Mutating an antibody Fv against a GIY-YIG nuclease family protein

The target is a GIY-YIG nuclease family protein from a Betaproteobacteria bacterium.

Target sequence: MAHLSTRALAARARAAKRWYVYLILCRRGAIYTGIARNVAVRYAQHVAGTGARYTHANPPSCLLVKFACLNQSEASRMEAAIKRLAASDKRKLVDKTGATVRKLLFG

Starting Fv, with VH and VL each numbered sequentially: VH: QVQLQQPGTELVKPGASVKLSCKASGYTFTYSDMHWVKQRPGQGLEWIGHIDLSDDSTNYNEKFKRMATLTVDKSSSTAYMQLSSLTSEDSAVYYCARLSQRGGRKKQYWGQGTSVTVSS VL: EIQMTQTTSSLSASLGDRVTISCRASQDIIDDFNWYQQKPDGTVKLLIYYASKLQSGVPSRFSGSGSGTDYSLTISNLEQEDIATYFCQQDLLSGPTFGGGTKLEIK

All structures here are models, and the effects on binding are computed estimates that have not been tested by experiment.

VL Tyr50Thr is predicted to be a neutral change. In the starting Fv, which is the first parent, this CDR-L2 tyrosine only grazes target Lys66. The shorter threonine has no steady contact with the target, and VH Ser32 also loses its contact with target Asp95. The ring seems to contribute little, and the parent stays.

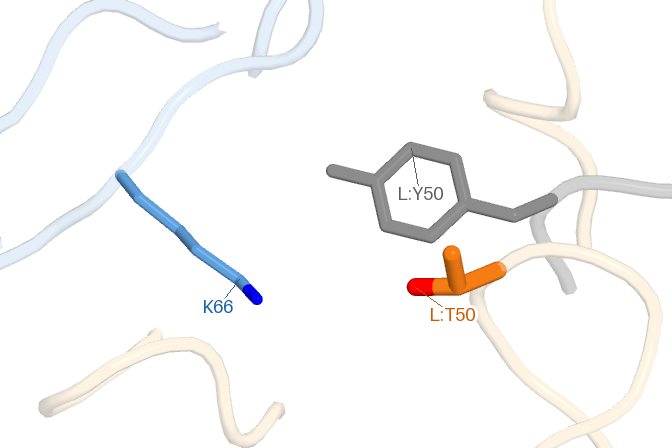
VL Tyr50Thr is shown near target Lys66, with the old side chain in gray, the new one in orange and target residues in blue. Throughout, dashed lines are the polar contacts of just the one model drawn; only those that persist from model to model count as bonds in the text.

A variant combining VH Asp33Gly, Ser100Pro and Arg102His with VL Leu93Pro is judged far worse than the parent in predicted binding. It cannot be placed reliably on the target, so only the old contacts offer clues. VH Asp33 in CDR-H1 forms a salt bridge with target Lys96, while VH Arg102 in CDR-H3 pairs with target Asp95 and rests against Val94. Glycine and a mostly uncharged histidine would give up those charge pairs. The prolines replace residues with little contact but could distort their loops. No single mutation can be blamed, and none is kept.

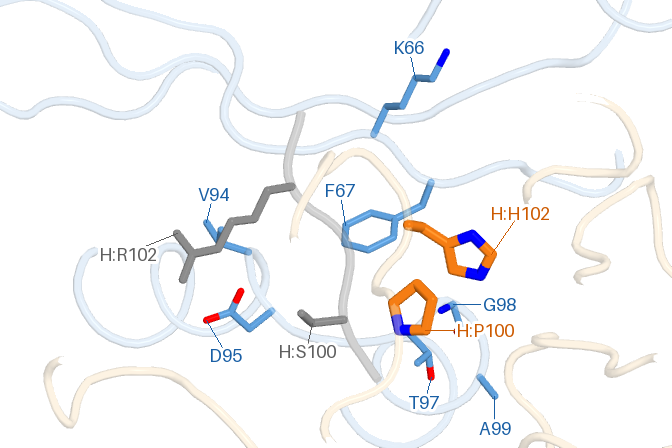
VH Arg102His and Ser100Pro are overlaid on the parent's pose, with target Lys66, Phe67, Val94, Asp95 and Thr97 among the residues drawn.

In terms of modeled binding, VH Gly103Tyr is neither a gain nor a loss. The CDR-H3 glycine makes a backbone hydrogen bond with target Leu64. Tyrosine preserves it and adds contacts with target Leu63, Val65 and Lys66, but VH Gln101 loses its hydrogen bond to the backbone of target Lys96. The changes may offset each other, and the parent is retained.

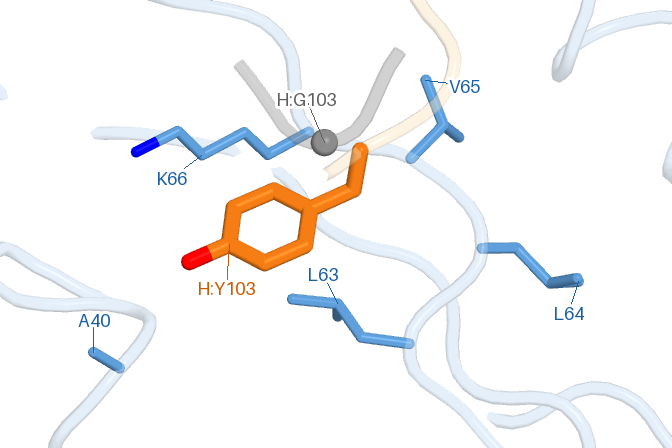
VH Gly103Tyr is shown with target Ala40, Leu63, Leu64, Val65 and Lys66.

Together, VH Tyr31Asn, Asp33Leu, Asp55Asn and Leu99Ile greatly weaken predicted binding, and no dependable model of the complex emerges. In the parent, VH Tyr31 and Leu99 make only light contact near target Asp95, whereas VH Asp33 and Asp55 form salt bridges with target Lys96 and Lys92, respectively. Leucine and asparagine are close to aspartate in size but lack its charge. Leaving the lysines with fewer partners is a plausible cause, though the mutations are not separated. The variant is dropped.

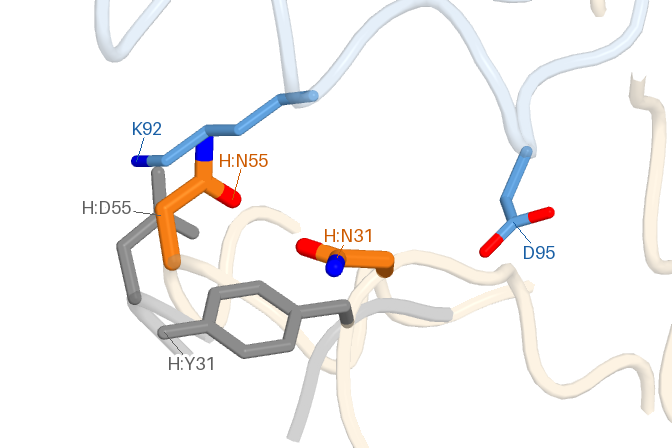
VH Asp55Asn and Tyr31Asn are overlaid on the parent's pose beside target Lys92 and Asp95.

There is reason to expect that combining VH Asp33Val, Ser54Thr, Asp55Ser and Ser100Tyr makes binding weaker. The docking is again uncertain. The two serines being replaced only brush the target, VH Ser54 at Lys92 and VH Ser100 at Asp95, while the same two aspartates lose their charge. That repetition points toward the salt bridges, although a bulky tyrosine in CDR-H3 could also interfere. The parent stands.

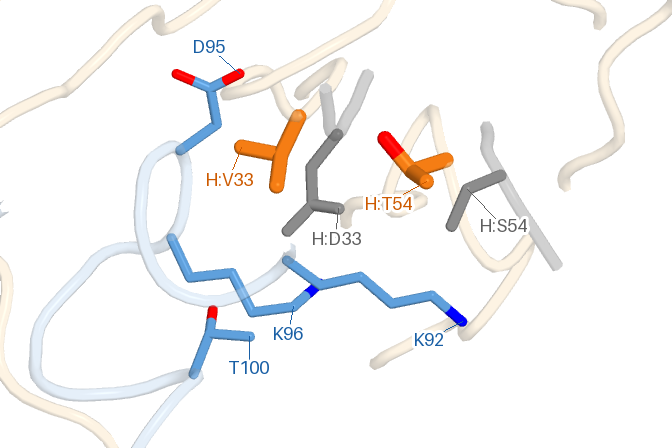
VH Asp33Val and Ser54Thr are overlaid on the parent's pose with target Lys92, Asp95, Lys96 and Thr100.

For VL Asp91Leu, the prediction is improved binding. This CDR-L3 aspartate has no salt bridge to the target and engages it through a backbone hydrogen bond with Ala99. Leucine keeps that bond and adds a contact with target Thr97. Elsewhere, VL Ser94 meets target Lys103, while VH Ser32 and Gln101 lose contacts with target Asp95 and Phe67. Burying an unpaired charge is costly, so a nonpolar side chain probably suits this spot better. The variant becomes the parent.

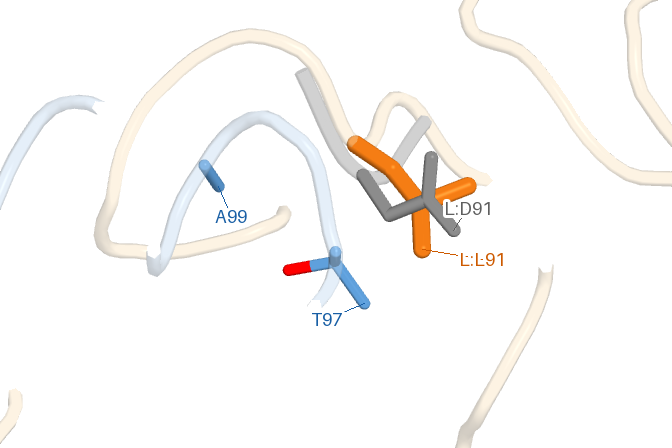
VL Asp91Leu is shown with target Thr97 and Ala99.

VH Tyr31Trp is probably neutral in the models. The CDR-H1 tyrosine skims target Lys92 and Asp95, and the larger tryptophan finds no lasting contact. The salt bridge from VH Arg98 to target Asp95 disappears, as does the contact of VL Leu92 with target Leu70, yet neither loss has an evident cost. The parent is unchanged.

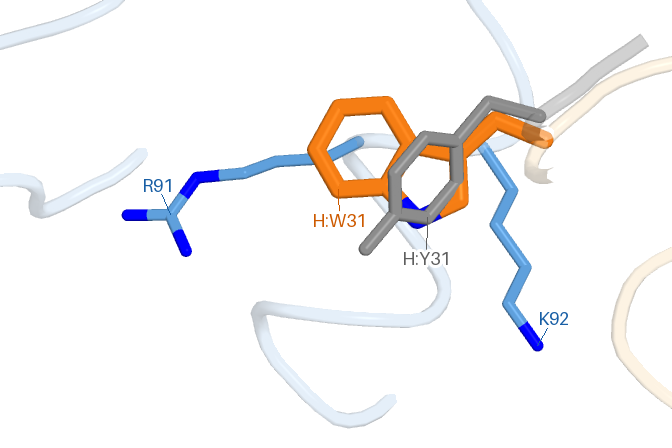
VH Tyr31Trp is shown near target Arg91 and Lys92.

The VL Asp31Gln variant is judged worse than the parent in predicted binding. This CDR-L1 aspartate forms a salt bridge with target Arg18. Glutamine still lies against the arginine and hydrogen bonds to it, and VL Leu92 gains a backbone hydrogen bond with target Ala99. Because the mutation is made alone, it gives direct grounds to infer that the negative charge matters and that a neutral hydrogen bond does not replace it. The aspartate stays.

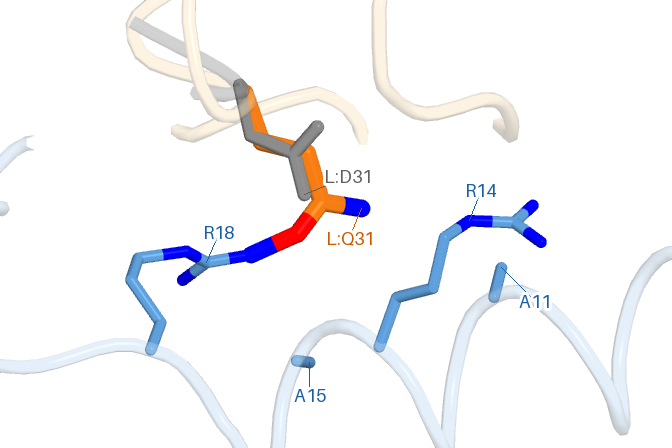
VL Asp31Gln is shown with target Ala11, Arg14, Ala15 and Arg18.

Combining VH Asp33Tyr and Leu99Tyr with VL Ile30Leu and Leu91Asp is a large step backward in modeled binding, and the Fv finds no convincing position on the target. The variant removes the VH Asp33 salt bridge to target Lys96 and reverses the favorable mutation at VL 91, beside target Thr97. It also enlarges VH Leu99, which lightly contacts target Asp95 and Thr97, and reshapes VL Ile30, which sits against target Arg18, Ala68, Cys69 and Leu70. The first two changes are the likeliest causes, but the result applies only to the set, which is discarded.

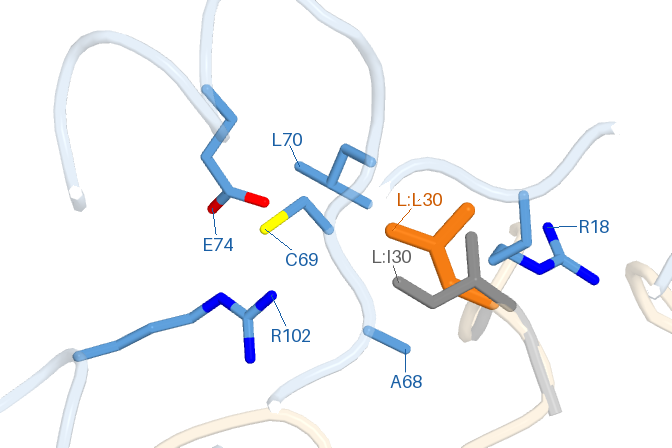
VL Ile30Leu is overlaid on the parent's pose with target Arg18, Ala68, Cys69, Leu70, Glu74 and Arg102.

VH Asn59Thr leaves predicted binding about as it is. Both small polar side chains at this CDR-H2 position lie against target Lys103. Elsewhere, VH Gln101 gains a contact with target Thr97 and a hydrogen bond to the Gly98 backbone, and VL Tyr50 bonds to the backbone of target Lys66. More contacts in a model need not mean a better design, and the parent is kept.

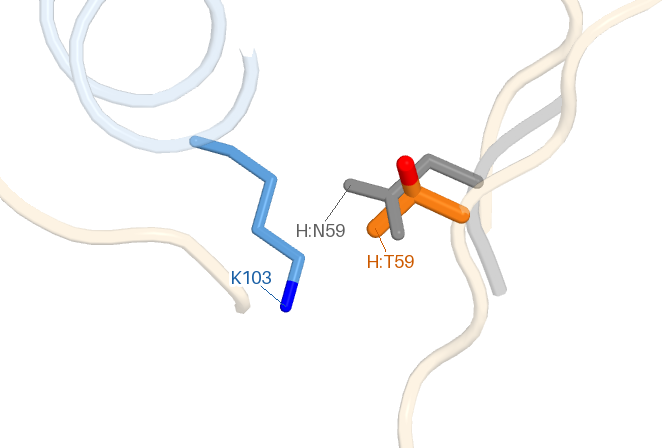
VH Asn59Thr is shown beside target Lys103.

VH Gly103Pro is expected to make binding neither stronger nor weaker. In the current parent, the glycine only just reaches target Leu64, Val65 and Val94. Proline makes no steady contact, and VL Leu92 loses touch with target Leu70. With tyrosine also tolerated earlier, this position seems to ask little of its side chain. The mutation is not adopted here.

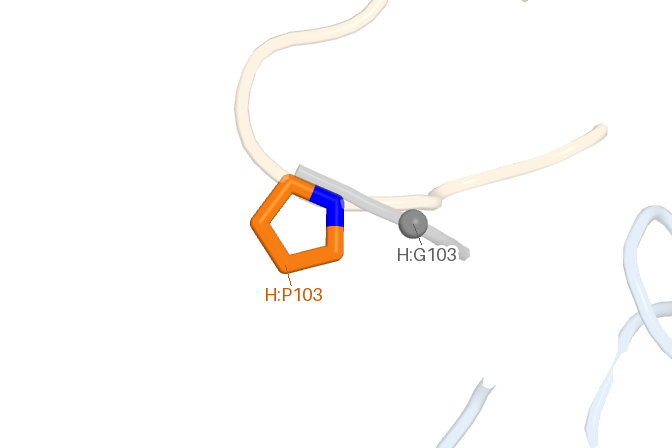
VH Gly103Pro is shown with the parent overlaid on the variant's pose and no target residue close enough to draw.

The computed verdict on VL Ile30Leu alone is improved binding. Leucine contacts the same target residues as isoleucine: Arg18, Ala68, Cys69 and Leu70. Moving the side-chain branch outward may fit this patch better, but the contacts do not explain the gain. Indeed, VL Ser67 loses a hydrogen bond to target Arg14, VL Leu92 and Ser94 lose contacts with target Leu70 and Lys103, and VL Arg24 approaches the like-charged target Arg7. The variant becomes the parent, showing that a useful mutation can be hidden in an unfavorable combination.

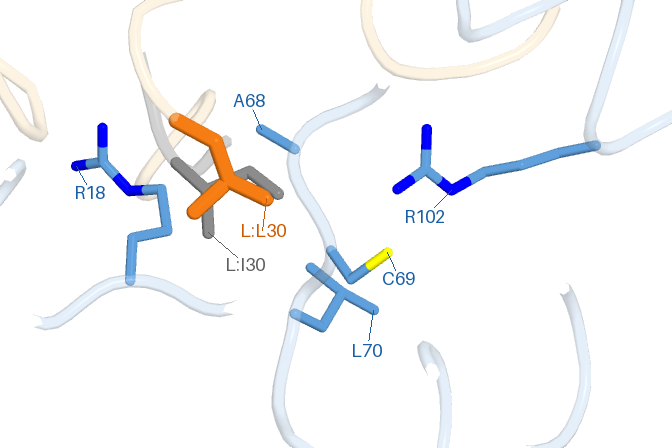
VL Ile30Leu is shown with target Arg18, Ala68, Cys69, Leu70 and Arg102.

VL Leu92Gln probably gives a worse binder, according to the models. The backbone of this CDR-L3 leucine hydrogen bonds with target Ala99 and Arg102, and the residue also nestles against that arginine. Glutamine retains all of this and adds a hydrogen bond to the backbone of target Ala68, while VH Lys106 and VL Leu93 gain contacts with target Asp95 and Arg102, respectively. The contacts alone do not account for the decline. Possibly the amide pays more for leaving water than its new bond returns. Leucine is retained.

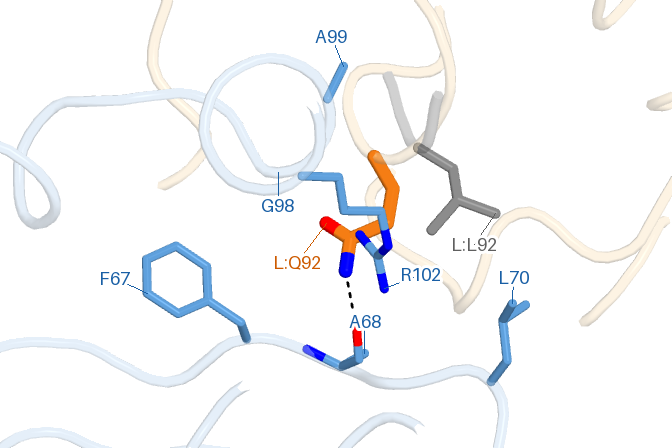
VL Leu92Gln is shown with target Phe67, Ala68, Leu70, Gly98, Ala99 and Arg102.

A variant joining VH Asp55Glu with VL Asp28Glu, Leu92Gln and Ser94Asn is judged far worse in predicted binding, and its placement is unreliable. The glutamates preserve charge but add length, at VH 55 where aspartate pairs with target Lys92 and at VL 28 on the fringe of target Arg18. VL Ser94 has only a slight contact with target Ala99. VL Leu92Gln is already unfavorable alone, and the others may compound it, though their shares are unknown. The parent stays.

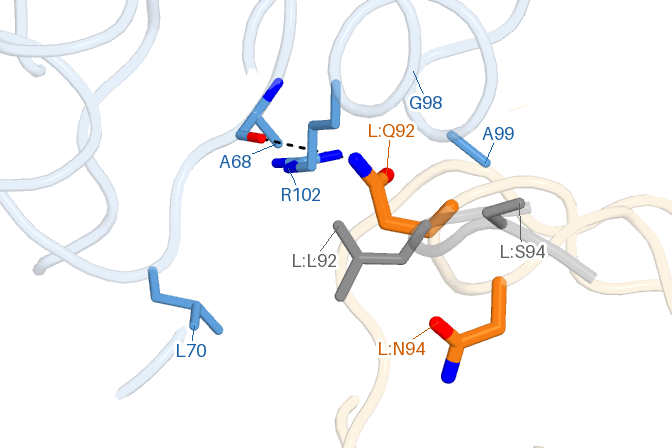
VL Leu92Gln and Ser94Asn are shown with target Ala68, Leu70, Gly98, Ala99 and Arg102.

In terms of modeled binding, the combination of VH Tyr31Trp, Ser57Lys, Leu99Phe and Gly103Pro is an improvement over the parent. VH Trp31 grazes target Asp95 as the tyrosine does, and VH Phe99 keeps a faint contact with target Thr97 but not Asp95. VH positions 57 and 103 have no steady contact before or after. The visible gain is at the unchanged VH Asp33, which now touches and hydrogen bonds to target Thr100, suggesting an indirect adjustment of the loops. VH Tyr31Trp and Gly103Pro were neutral alone on earlier parents, and the other two are not isolated, so the credit goes to the set. All four are kept.

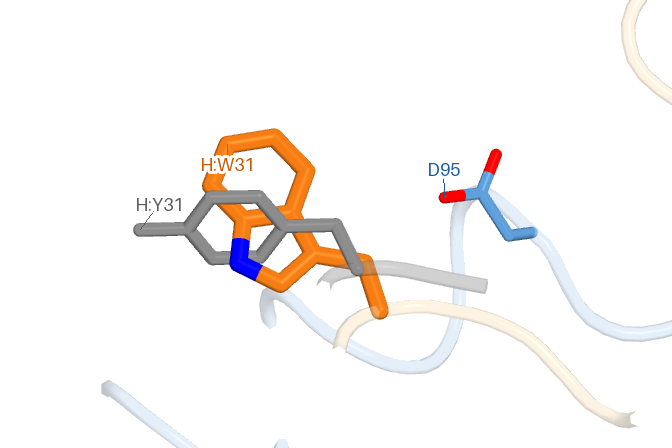
VH Tyr31Trp is shown near target Asp95.

This variant is the best design overall, carrying those four VH mutations along with VL Ile30Leu and Asp91Leu. It is predicted to bind far better than the starting Fv, with moderate confidence in the modeled interface.

Final Fv: VH: QVQLQQPGTELVKPGASVKLSCKASGYTFTWSDMHWVKQRPGQGLEWIGHIDLSDDKTNYNEKFKRMATLTVDKSSSTAYMQLSSLTSEDSAVYYCARFSQRPGRKKQYWGQGTSVTVSS VL: EIQMTQTTSSLSASLGDRVTISCRASQDILDDFNWYQQKPDGTVKLLIYYASKLQSGVPSRFSGSGSGTDYSLTISNLEQEDIATYFCQQLLLSGPTFGGGTKLEIK

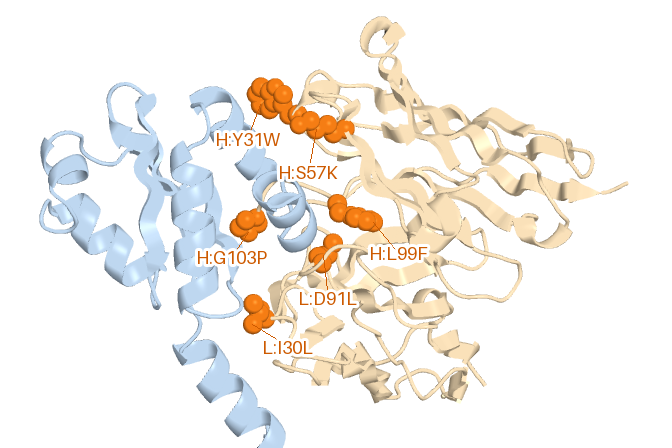
The whole final complex is shown with the target in pale blue, the Fv in pale orange and side chains that differ from the start as orange spheres.

The predictions favor a binder that meets this target's basic residues with acidic ones. The clearest case is VL Asp31 opposite target Arg18. VH Asp33 and Asp52 pair with target Lys96, and every variant replacing VH Asp33 fares worse, though always alongside other mutations. In the final model, framework VL Asp70 also pairs with target Arg7, VH Lys106 meets the acidic target Asp95, and VH Ser54 hydrogen bonds to target Lys92.

The models also favor leucine at VL 30 against target Arg18 and Ala68 to Leu70, at VL 91 against target Thr97, and at VL 92 against target Arg102, with the CDR-L3 backbone bonded to target Gly98 and Ala99. VL 50 and VH 31, 59 and 103 tolerate the single substitutions tried. The predictions argue against neutralizing aspartates that form salt bridges, placing aspartate at VL 91 or glutamine at VL 92, and changing several established contacts at once.